# Fitting an antibody to the UPF0457 protein GTNG_2792

The surface covered by this antibody Fv ran across helices, strands and loops of GTNG_2792, a UPF0457 protein from Geobacillus thermodenitrificans, and mixed hydrophobic patches with charged side chains. All structures were modelled, and every effect on binding came from a computed interface score rather than an experiment.

Target sequence: MMSGIKVEKLNDKLVISWLLSKIEVPISDIVKVTFDDTYGGEEKTAIRIGTPYGATDRLVILTHSNTYILFTTDAISIKNKIFSFINEQLQQK

Starting antibody: VH: QITLKESGPTLVKPTQTLTLTCTFSGFSLSSFGLGVSWIRQPPGKALEWLASIYSNGKTYNNPSLKSRLTVTKDTSKNQVVLTMTNMDPVDTATYYCARKLRNLEVYLGLDIWGQGTLVTVSS VL: DIQMTQSPSSLSTSVGDRVTITCRASQDISNDLAWYQQKPGKAPKLLIYAASNLESGVASRFSGSGSGTDFTFTISSLQPEDVATYFCQQEHSFVFTFGQGTKLEIK

The predicted pose of the binder on its target:
Amino acid sequence: MMSGIKVEKLNDKLVISWLLSKIEVPISDIVKVTFDDTYGGEEKTAIRIGTPYGATDRLVILTHSNTYILFTTDAISIKNKIFSFINEQLQQK
Amino acid sequence: QITLKESGPTLVKPTQTLTLTCTFSGFSLSSFGLGVSWIRQPPGKALEWLASIYSNGKTYNNPSLKSRLTVTKDTSKNQVVLTMTNMDPVDTATYYCARKLRNLEVYLGLDIWGQGTLVTVSS
Amino acid sequence: DIQMTQSPSSLSTSVGDRVTITCRASQDISNDLAWYQQKPGKAPKLLIYAASNLESGVASRFSGSGSGTDFTFTISSLQPEDVATYFCQQEHSFVFTFGQGTKLEIK
Repeated sequence: MMSGIKVEKLNDKLVISWLLSKIEVPISDIVKVTFDDTYGGEEKTAIRIGTPYGATDRLVILTHSNTYILFTTDAISIKNKIFSFINEQLQQK
Repeated sequence: QITLKESGPTLVKPTQTLTLTCTFSGFSLSSFGLGVSWIRQPPGKALEWLASIYSNGKTYNNPSLKSRLTVTKDTSKNQVVLTMTNMDPVDTATYYCARKLRNLEVYLGLDIWGQGTLVTVSS
Repeated sequence: DIQMTQSPSSLSTSVGDRVTITCRASQDISNDLAWYQQKPGKAPKLLIYAASNLESGVASRFSGSGSGTDFTFTISSLQPEDVATYFCQQEHSFVFTFGQGTKLEIK
């Protein structure tokens, strides 16, 4: 049915939703958000979200704990949302 | 206006534990996305990264030094502390602390360094 | 560990000459490379981050290029105050490594 990846901010966490699955990532744990997939490194197994087939792009979210690779047609939009969430977090007391 | 300064003993005997403190001003490790790294340089030789600690408390140690290194922070004092066990004459070096600034798109290097402190390991 | 191989290890040239220093990574590090200048008795100074971005306050004669495994640092016209040792550093992993350095002297 629904196949798009969605992101939202819940308190101090980034919530990544795909189908019926949800993954919560502490915003303070996020190191880098990039289209470059070289960060899926040997020391950690990247957690892949979405379908890697077709014309999807890759958005990589590197954290201190895990690396997440999102396969989506909305990679730029999702990246911009994540940056907005991080900026919002920096402004909270 | 942003500064870091290393302090601690300048002479250590072999087998002793070295404790160095990095005291900084102009930024806080309570601020999201910042870190402090320790780097050393033996006289006339290359720089060697030792350890990093980030604002979320995560630490990383140089694997070639195994469990000899411990890095901690005291955010209220603007301090980061490096402890290095079982010192040996080959550990004689200038020890630096440096700020690691975060940017989500690109890494920004180690942008501000302390002056360094020479630690001599000798009997 | 990601190994950084820097060349040459030393270089002697004339004021006004173009200087080129290279750095090679043992694996693809994207553009996660920084260049530092270190004068005798001083701490390193960041010159270039992300392979090609000039740090604020750094002279425009300094530049960097490359991505992946091969990186180049250039001084377009050498000045007397550029006598120093230059280091590359990868930060692609959380385990940082430096090149062995290039000592630059004037003839």

Residues are numbered sequentially along each chain, not by an antibody scheme. In the starting design, the first reference, CDR-H1 lay against the target's Ile27, Ser28, Ile86 and Leu90, while CDR-H2 gathered around His64 and reached Asp29. CDR-H3 followed target residues Ile30 to Val33 and met Lys79, Phe83 and Ile86. The light chain covered the target's Asp36, Thr38 and Tyr39 and extended to Val31 and His64.

## Mutant 1

Heavy-chain Phe32 to Arg, Tyr60 to His and Tyr107 to Leu were together predicted to be tolerated, leaving the reference unchanged. Arg32 gave up packing against the target's Ile27 and Ser28 but hydrogen-bonded to the Ile30 backbone. His60 engaged target His64 as tyrosine had, and Leu107 kept target Lys32 while losing Val31. Gains and losses may have cancelled.

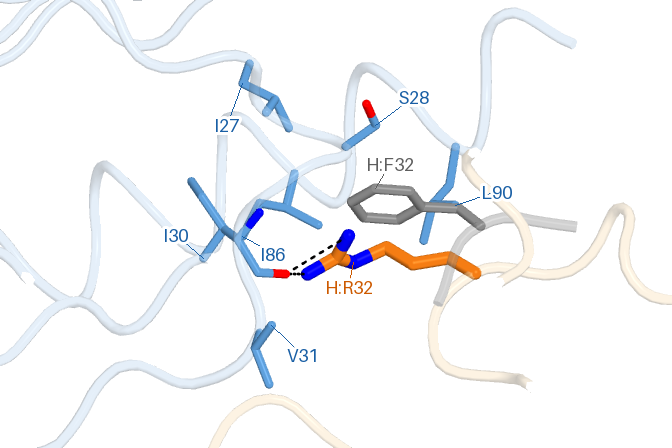
Heavy-chain Phe32 to Arg, with the old side chain gray, the new one orange, and target residues including Ile30, Ile86 and Leu90 blue. Dashes in these pictures mark polar contacts in a single prediction; the text counts only contacts that most of the models share.

## Mutant 2

Heavy-chain Arg102 to Ile with light-chain Ser30 to Tyr underperformed in silico. Arg102 had hydrogen-bonded to the target's Ile30 backbone, and Ser30 to its Asp36. The mutant could not be placed reliably, so crowding by the larger tyrosine was only a possible explanation.

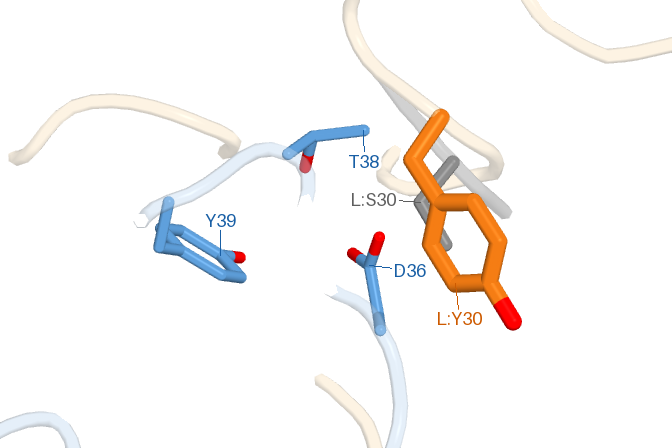
Light-chain Ser30 to Tyr beside target Asp36, Thr38 and Tyr39.

## Mutant 3

Heavy-chain Lys58 to Arg and Tyr60 to His were predicted to improve binding, and both entered the reference. Arg58 retained lysine's packing against target His64 and added a salt bridge to Asp29, a pairing suited to its long reach and broad guanidinium group. His60 preserved the hydrogen bond and packing with target His64. The bridge was a plausible source of the gain, although neither substitution was tested alone.

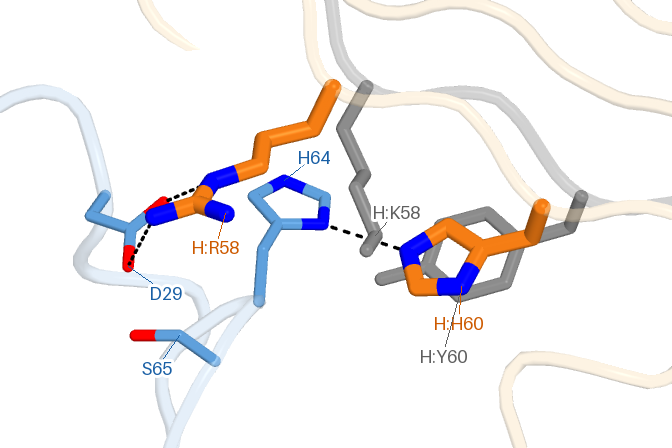
Heavy-chain Lys58 to Arg and Tyr60 to His, with target Asp29, His64 and Ser65.

## Mutant 4

Heavy-chain Val106 to Gln and Tyr107 to Gly came out about level in the prediction and were not kept. Position 106 only grazed target Lys32 with either side chain. Glycine abandoned the tyrosine's contacts with target Val31 and Lys32, suggesting that the ring was dispensable in this combination.

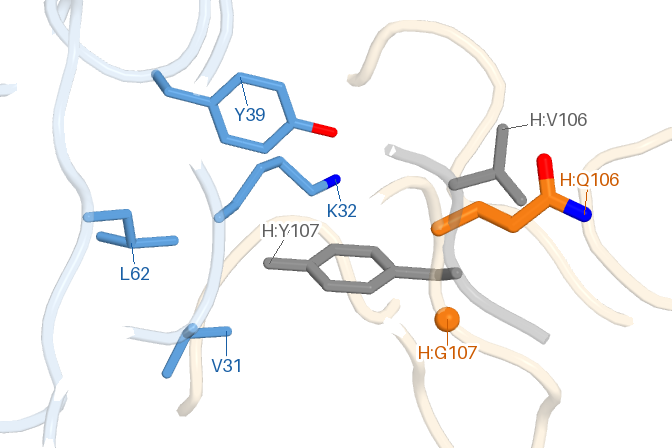
Heavy-chain Val106 to Gln and Tyr107 to Gly near target Val31 and Lys32.

## Mutant 5

Heavy-chain Ser31 to Lys with light-chain Ser52 to Asp was neutral by the score, so the reference stood. Neither position made a lasting contact before or after, and the new charges apparently found no partner on the target.

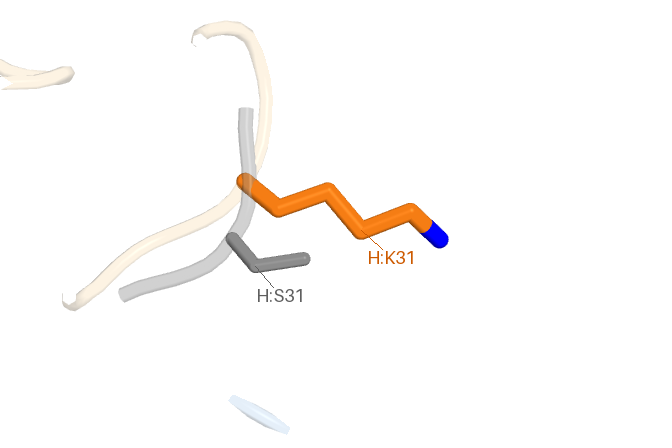
Heavy-chain Ser31 to Lys, with no target residue close enough to draw.

## Mutant 6

Heavy-chain Gly33 to Tyr and Tyr107 to Gly were predicted to impair binding. Tyr33 reached target Leu90, but Gly107 again lost Val31 and Lys32. Heavy-chain Asn56 also let go of target Ser28 and Asp29. Since Gly107 had been tolerated in mutant 4, the missing ring alone did not readily explain the decline.

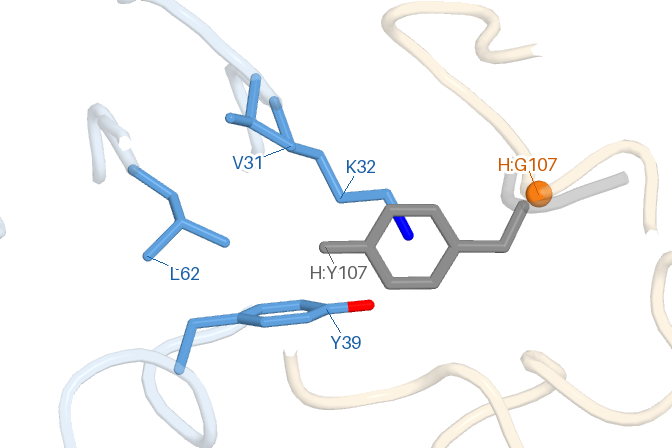
Heavy-chain Tyr107 to Gly near target Val31, Lys32, Tyr39 and Leu62.

## Mutant 7

The combination of heavy-chain Phe32 to Leu, Arg58 to Lys and Tyr107 to Leu was inferior by the score. Leu32 exchanged the target's hydrophobic Ile86 for the more polar Gln89 and Lys93. Lys58 still bridged to target Asp29, while Leu107 lost Val31 and light-chain Asp32 parted from target Tyr39. The cost may have been spread over several sites.

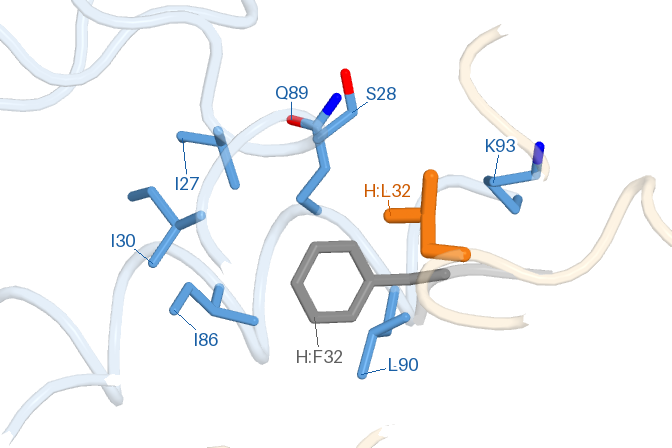
Heavy-chain Phe32 to Leu among target Ser28, Ile86, Gln89, Leu90 and Lys93.

## Mutant 8

Heavy-chain Arg102 to Val, with light-chain Ser30 to Tyr and Asp32 to Trp, was predicted to be severely damaging. In the reference, these positions had contacted target Val31, Asp36 and Tyr39, respectively. No dependable model of the mutant complex emerged. Two bulky rings may have fitted poorly where small light-chain residues had supplied hydrogen bonds.

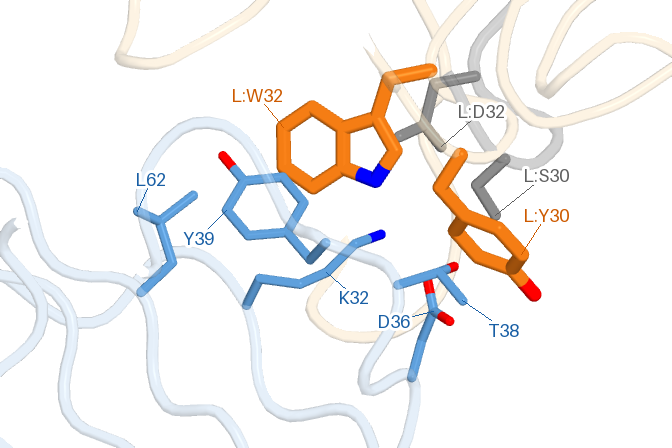
Light-chain Ser30 to Tyr and Asp32 to Trp near target Asp36, Thr38 and Tyr39.

## Mutant 9

Heavy-chain Arg102 to Ser and Val106 to Gln, with light-chain Ser93 to Leu, outperformed the reference in silico, and all three were carried forward. Ser93 had made no persistent contact, whereas leucine nestled against the target's Tyr39 and Leu62. Neighbouring light-chain Phe94 also gained Leu62. Ser102 surrendered arginine's contact with target Val31, and Gln106 remained peripheral. Added hydrophobic burial was the likeliest explanation, though Leu93 was not tested separately.

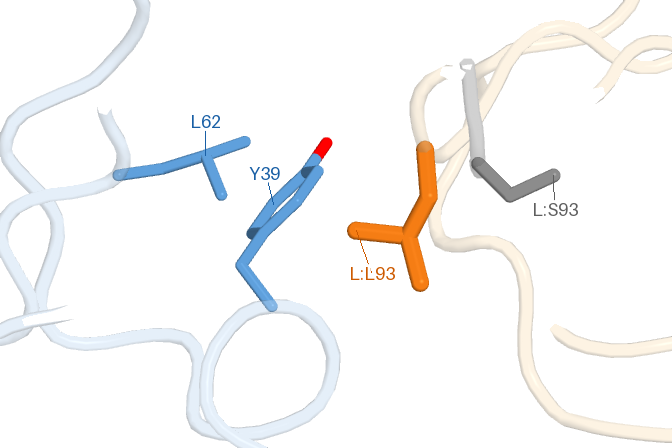
Light-chain Ser93 to Leu with target Tyr39 and Leu62.

## Mutant 10

Heavy-chain Asn56 to Tyr and Tyr107 to Glu probably came out behind in the prediction. Tyr56 still rested on target Ser28 but lacked asparagine's hydrogen bonds to that residue's backbone and to Asp29. Glu107 formed a salt bridge with target Lys32 while losing Val31. The new charge pair seemingly fell short of repaying those losses.

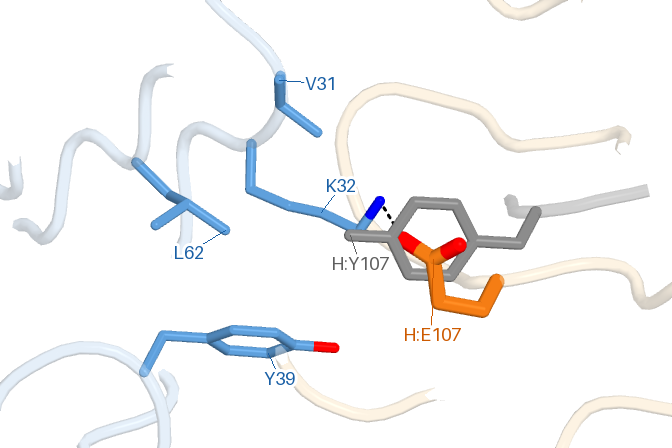
Heavy-chain Tyr107 to Glu beside target Val31 and Lys32.

## Mutant 11

Reverting heavy-chain Arg58 to Lys and His60 to Tyr was predicted to impair binding greatly. Lys58 lost the salt bridge and packing with target Asp29, although it gained a hydrogen bond to Ser65, and Tyr60 added one to the target's His64 backbone. Light-chain contacts with target Thr38 and Thr63 were also lost. This reinforced mutant 3 in favoring the arginine and histidine as a pair.

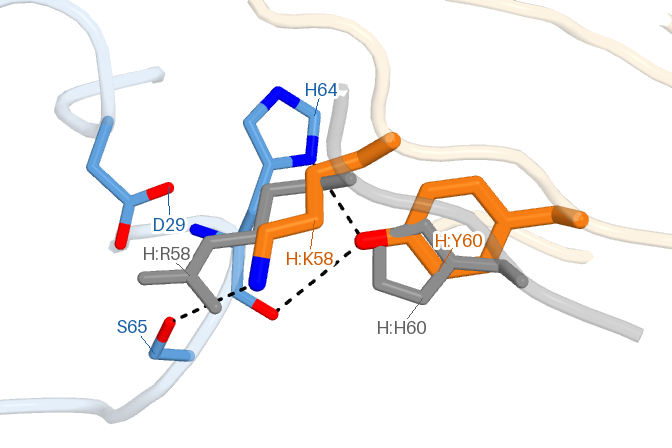
Heavy-chain Arg58 to Lys and His60 to Tyr around target Asp29, His64 and Ser65.

## Mutant 12

Heavy-chain Gly35 to Ala, with light-chain Asn31 to Asp and Val95 to Ile, was probably inferior by the score. None of these positions consistently touched the target, so their contacts offered no explanation. An indirect shift was possible, since CDR-H2 lost some interactions with target Asp29 and His64.

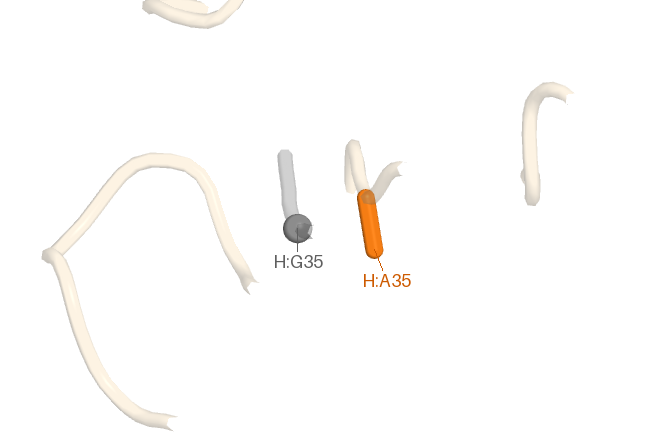
Heavy-chain Gly35 to Ala, with no target residue near enough to show.

## Mutant 13

With heavy-chain Arg58 to Lys and Tyr107 to Pro, the antibody underperformed in silico. Lys58 kept the salt bridge to target Asp29 but no longer packed against it. Pro107 lost target Val31 and scarcely reached Lys32. Reduced packing, or proline's restriction of the loop backbone, could have been responsible.

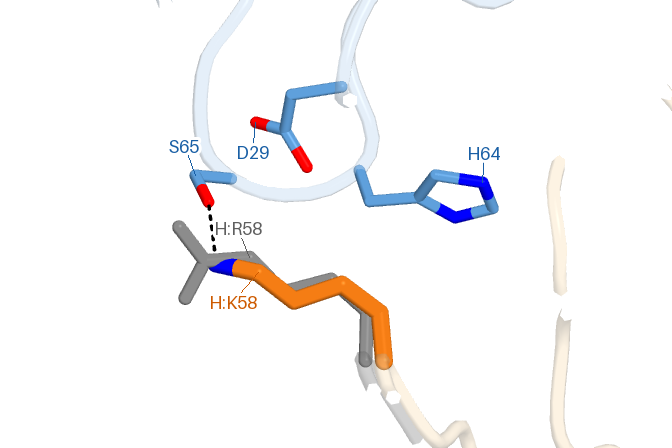
Heavy-chain Arg58 to Lys with target Asp29, His64 and Ser65.

## Mutant 14

Heavy-chain Ser31 to Lys and Gly33 to Tyr were predicted to be advantageous, making this the new reference. Neither original residue had held a stable contact. Lys31 now leaned on target Leu90, presumably through its aliphatic stem, and Tyr33 brushed Ile30, Val31, Ile86 and Leu90. Between them, heavy-chain Phe32 regained target Ser28. Mutants 5 and 6 had each included one of these substitutions without benefit, so the gain may have depended on their pairing or on the other residues present.

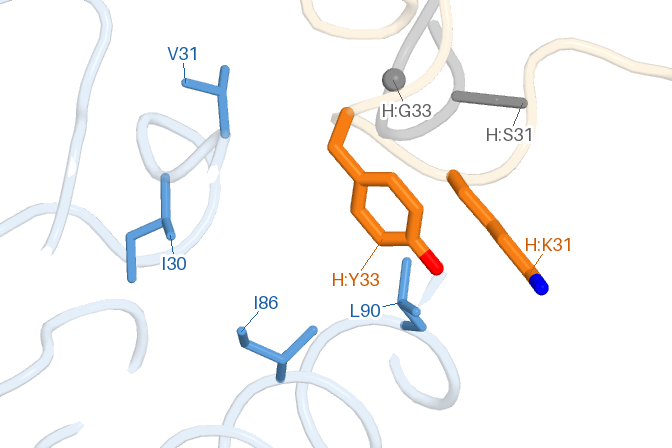
Heavy-chain Ser31 to Lys and Gly33 to Tyr near target Ile30, Val31, Ile86 and Leu90.

## Mutant 15

Heavy-chain Tyr54 to Gln with light-chain Phe94 to Ile came out far behind in the prediction. Both rings had lain against target His64, and Phe94 had also covered Val31, Leu62 and Thr63. The mutant's placement was too uncertain to interpret, but removing two aromatic neighbours of His64 plausibly dismantled an anchor.

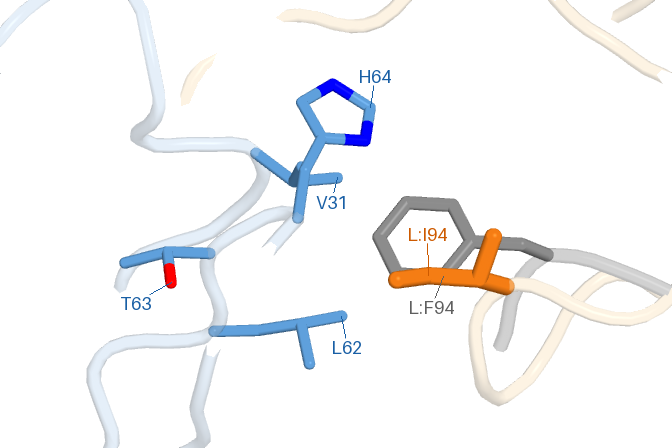
Light-chain Phe94 to Ile beside target Val31, Leu62, Thr63 and His64.

## Mutant 16

Heavy-chain Tyr33 to Val, Arg58 to Asn and Leu104 to Val underperformed badly in silico. Val33 settled against target Leu90, but neutral Asn58 offered Asp29 only a hydrogen bond in place of a salt bridge. The shorter Val104 lost both target Ile30 and the backbone-to-backbone hydrogen bond with Val33. Either loss could have contributed.

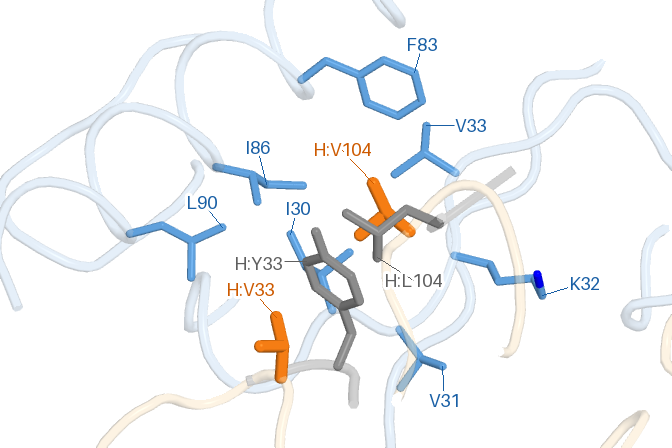
Heavy-chain Leu104 to Val and Tyr33 to Val, with target Ile30, Val33, Phe83, Ile86 and Leu90.

## Mutant 17

Heavy-chain Phe32 to Arg with light-chain Leu93 to Asn was predicted to be highly damaging. Arg32 replaced packing on target Ile27, Ser28 and Ile30 with hydrogen bonds to the two isoleucine backbones. Asn93 kept target Tyr39 but lost Leu62, and heavy-chain Lys31 approached the target's like-charged Lys93. Arg32 had been tolerated in mutant 1, which suggested that the loss of leucine or the altered CDR-H1 surroundings mattered.

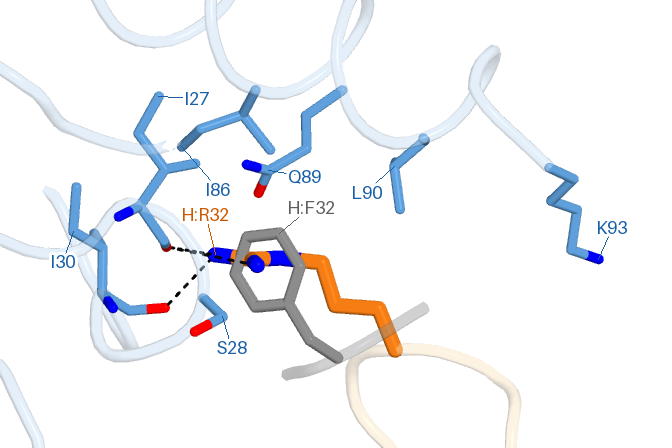
Heavy-chain Phe32 to Arg among target Ile27, Ser28, Ile30, Ile86 and Leu90.

## Mutant 18

Heavy-chain Tyr107 to Pro, with light-chain Asn31 to Asp and Phe96 to Ile, was far inferior by the score. Pro107 largely withdrew from target Lys32, Asp31 just reached target Tyr39, and position 96 made no regular contact in either form. These small changes did not explain so large a drop, though altered loop shape or support might have.

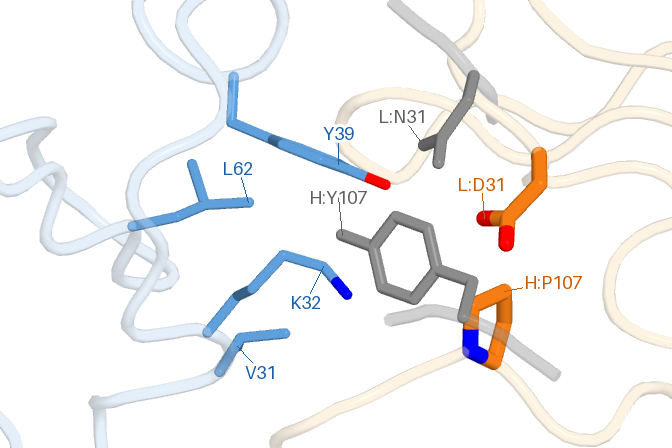
Heavy-chain Tyr107 to Pro and light-chain Asn31 to Asp near target Lys32 and Tyr39.

## The resulting design

Mutant 14 was the best overall and came out far ahead of the start in the prediction, with a confidently modelled interface. It carried heavy-chain Lys31, Tyr33, Arg58, His60, Ser102 and Gln106, plus light-chain Leu93.

Final antibody: VH: QITLKESGPTLVKPTQTLTLTCTFSGFSLSKFYLGVSWIRQPPGKALEWLASIYSNGRTHNNPSLKSRLTVTKDTSKNQVVLTMTNMDPVDTATYYCARKLSNLEQYLGLDIWGQGTLVTVSS VL: DIQMTQSPSSLSTSVGDRVTITCRASQDISNDLAWYQQKPGKAPKLLIYAASNLESGVASRFSGSGSGTDFTFTISSLQPEDVATYFCQQEHLFVFTFGQGTKLEIK

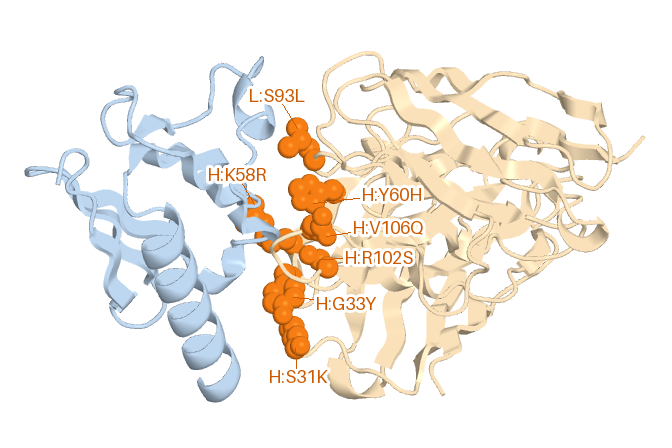
The final complex, with the target pale blue, the antibody pale orange and side chains that differ from the start as orange spheres.

## What this target wants from a binder

The predictions favored aromatic and hydrophobic cover around the target's His64 and Leu62, supplied by heavy-chain Tyr54 and light-chain Phe94 and Leu93. Alongside, they favored heavy-chain Arg58 paired with His60, giving a salt bridge to target Asp29 and a hydrogen bond to His64, and probably a small hydrogen-bonding residue at heavy-chain position 56.

The target's Ile30, Phe83, Ile86 and Leu90 were best served by substantial nonpolar surfaces: heavy-chain Phe32, flanked by Lys31 and Tyr33, and Leu104, which also paired with the target's Val33 backbone. Small polar residues at light-chain positions 30 and 32 suited target Asp36 and Tyr39.

The combinations to avoid, by these predictions, put bulky rings at those light-chain positions, stripped the aromatics around target His64, replaced heavy-chain Arg58, shortened heavy-chain Leu104, made light-chain Leu93 polar, or placed proline at heavy-chain position 107. Because every mutant carried several substitutions, these preferences were firmer for the combinations than for any single residue.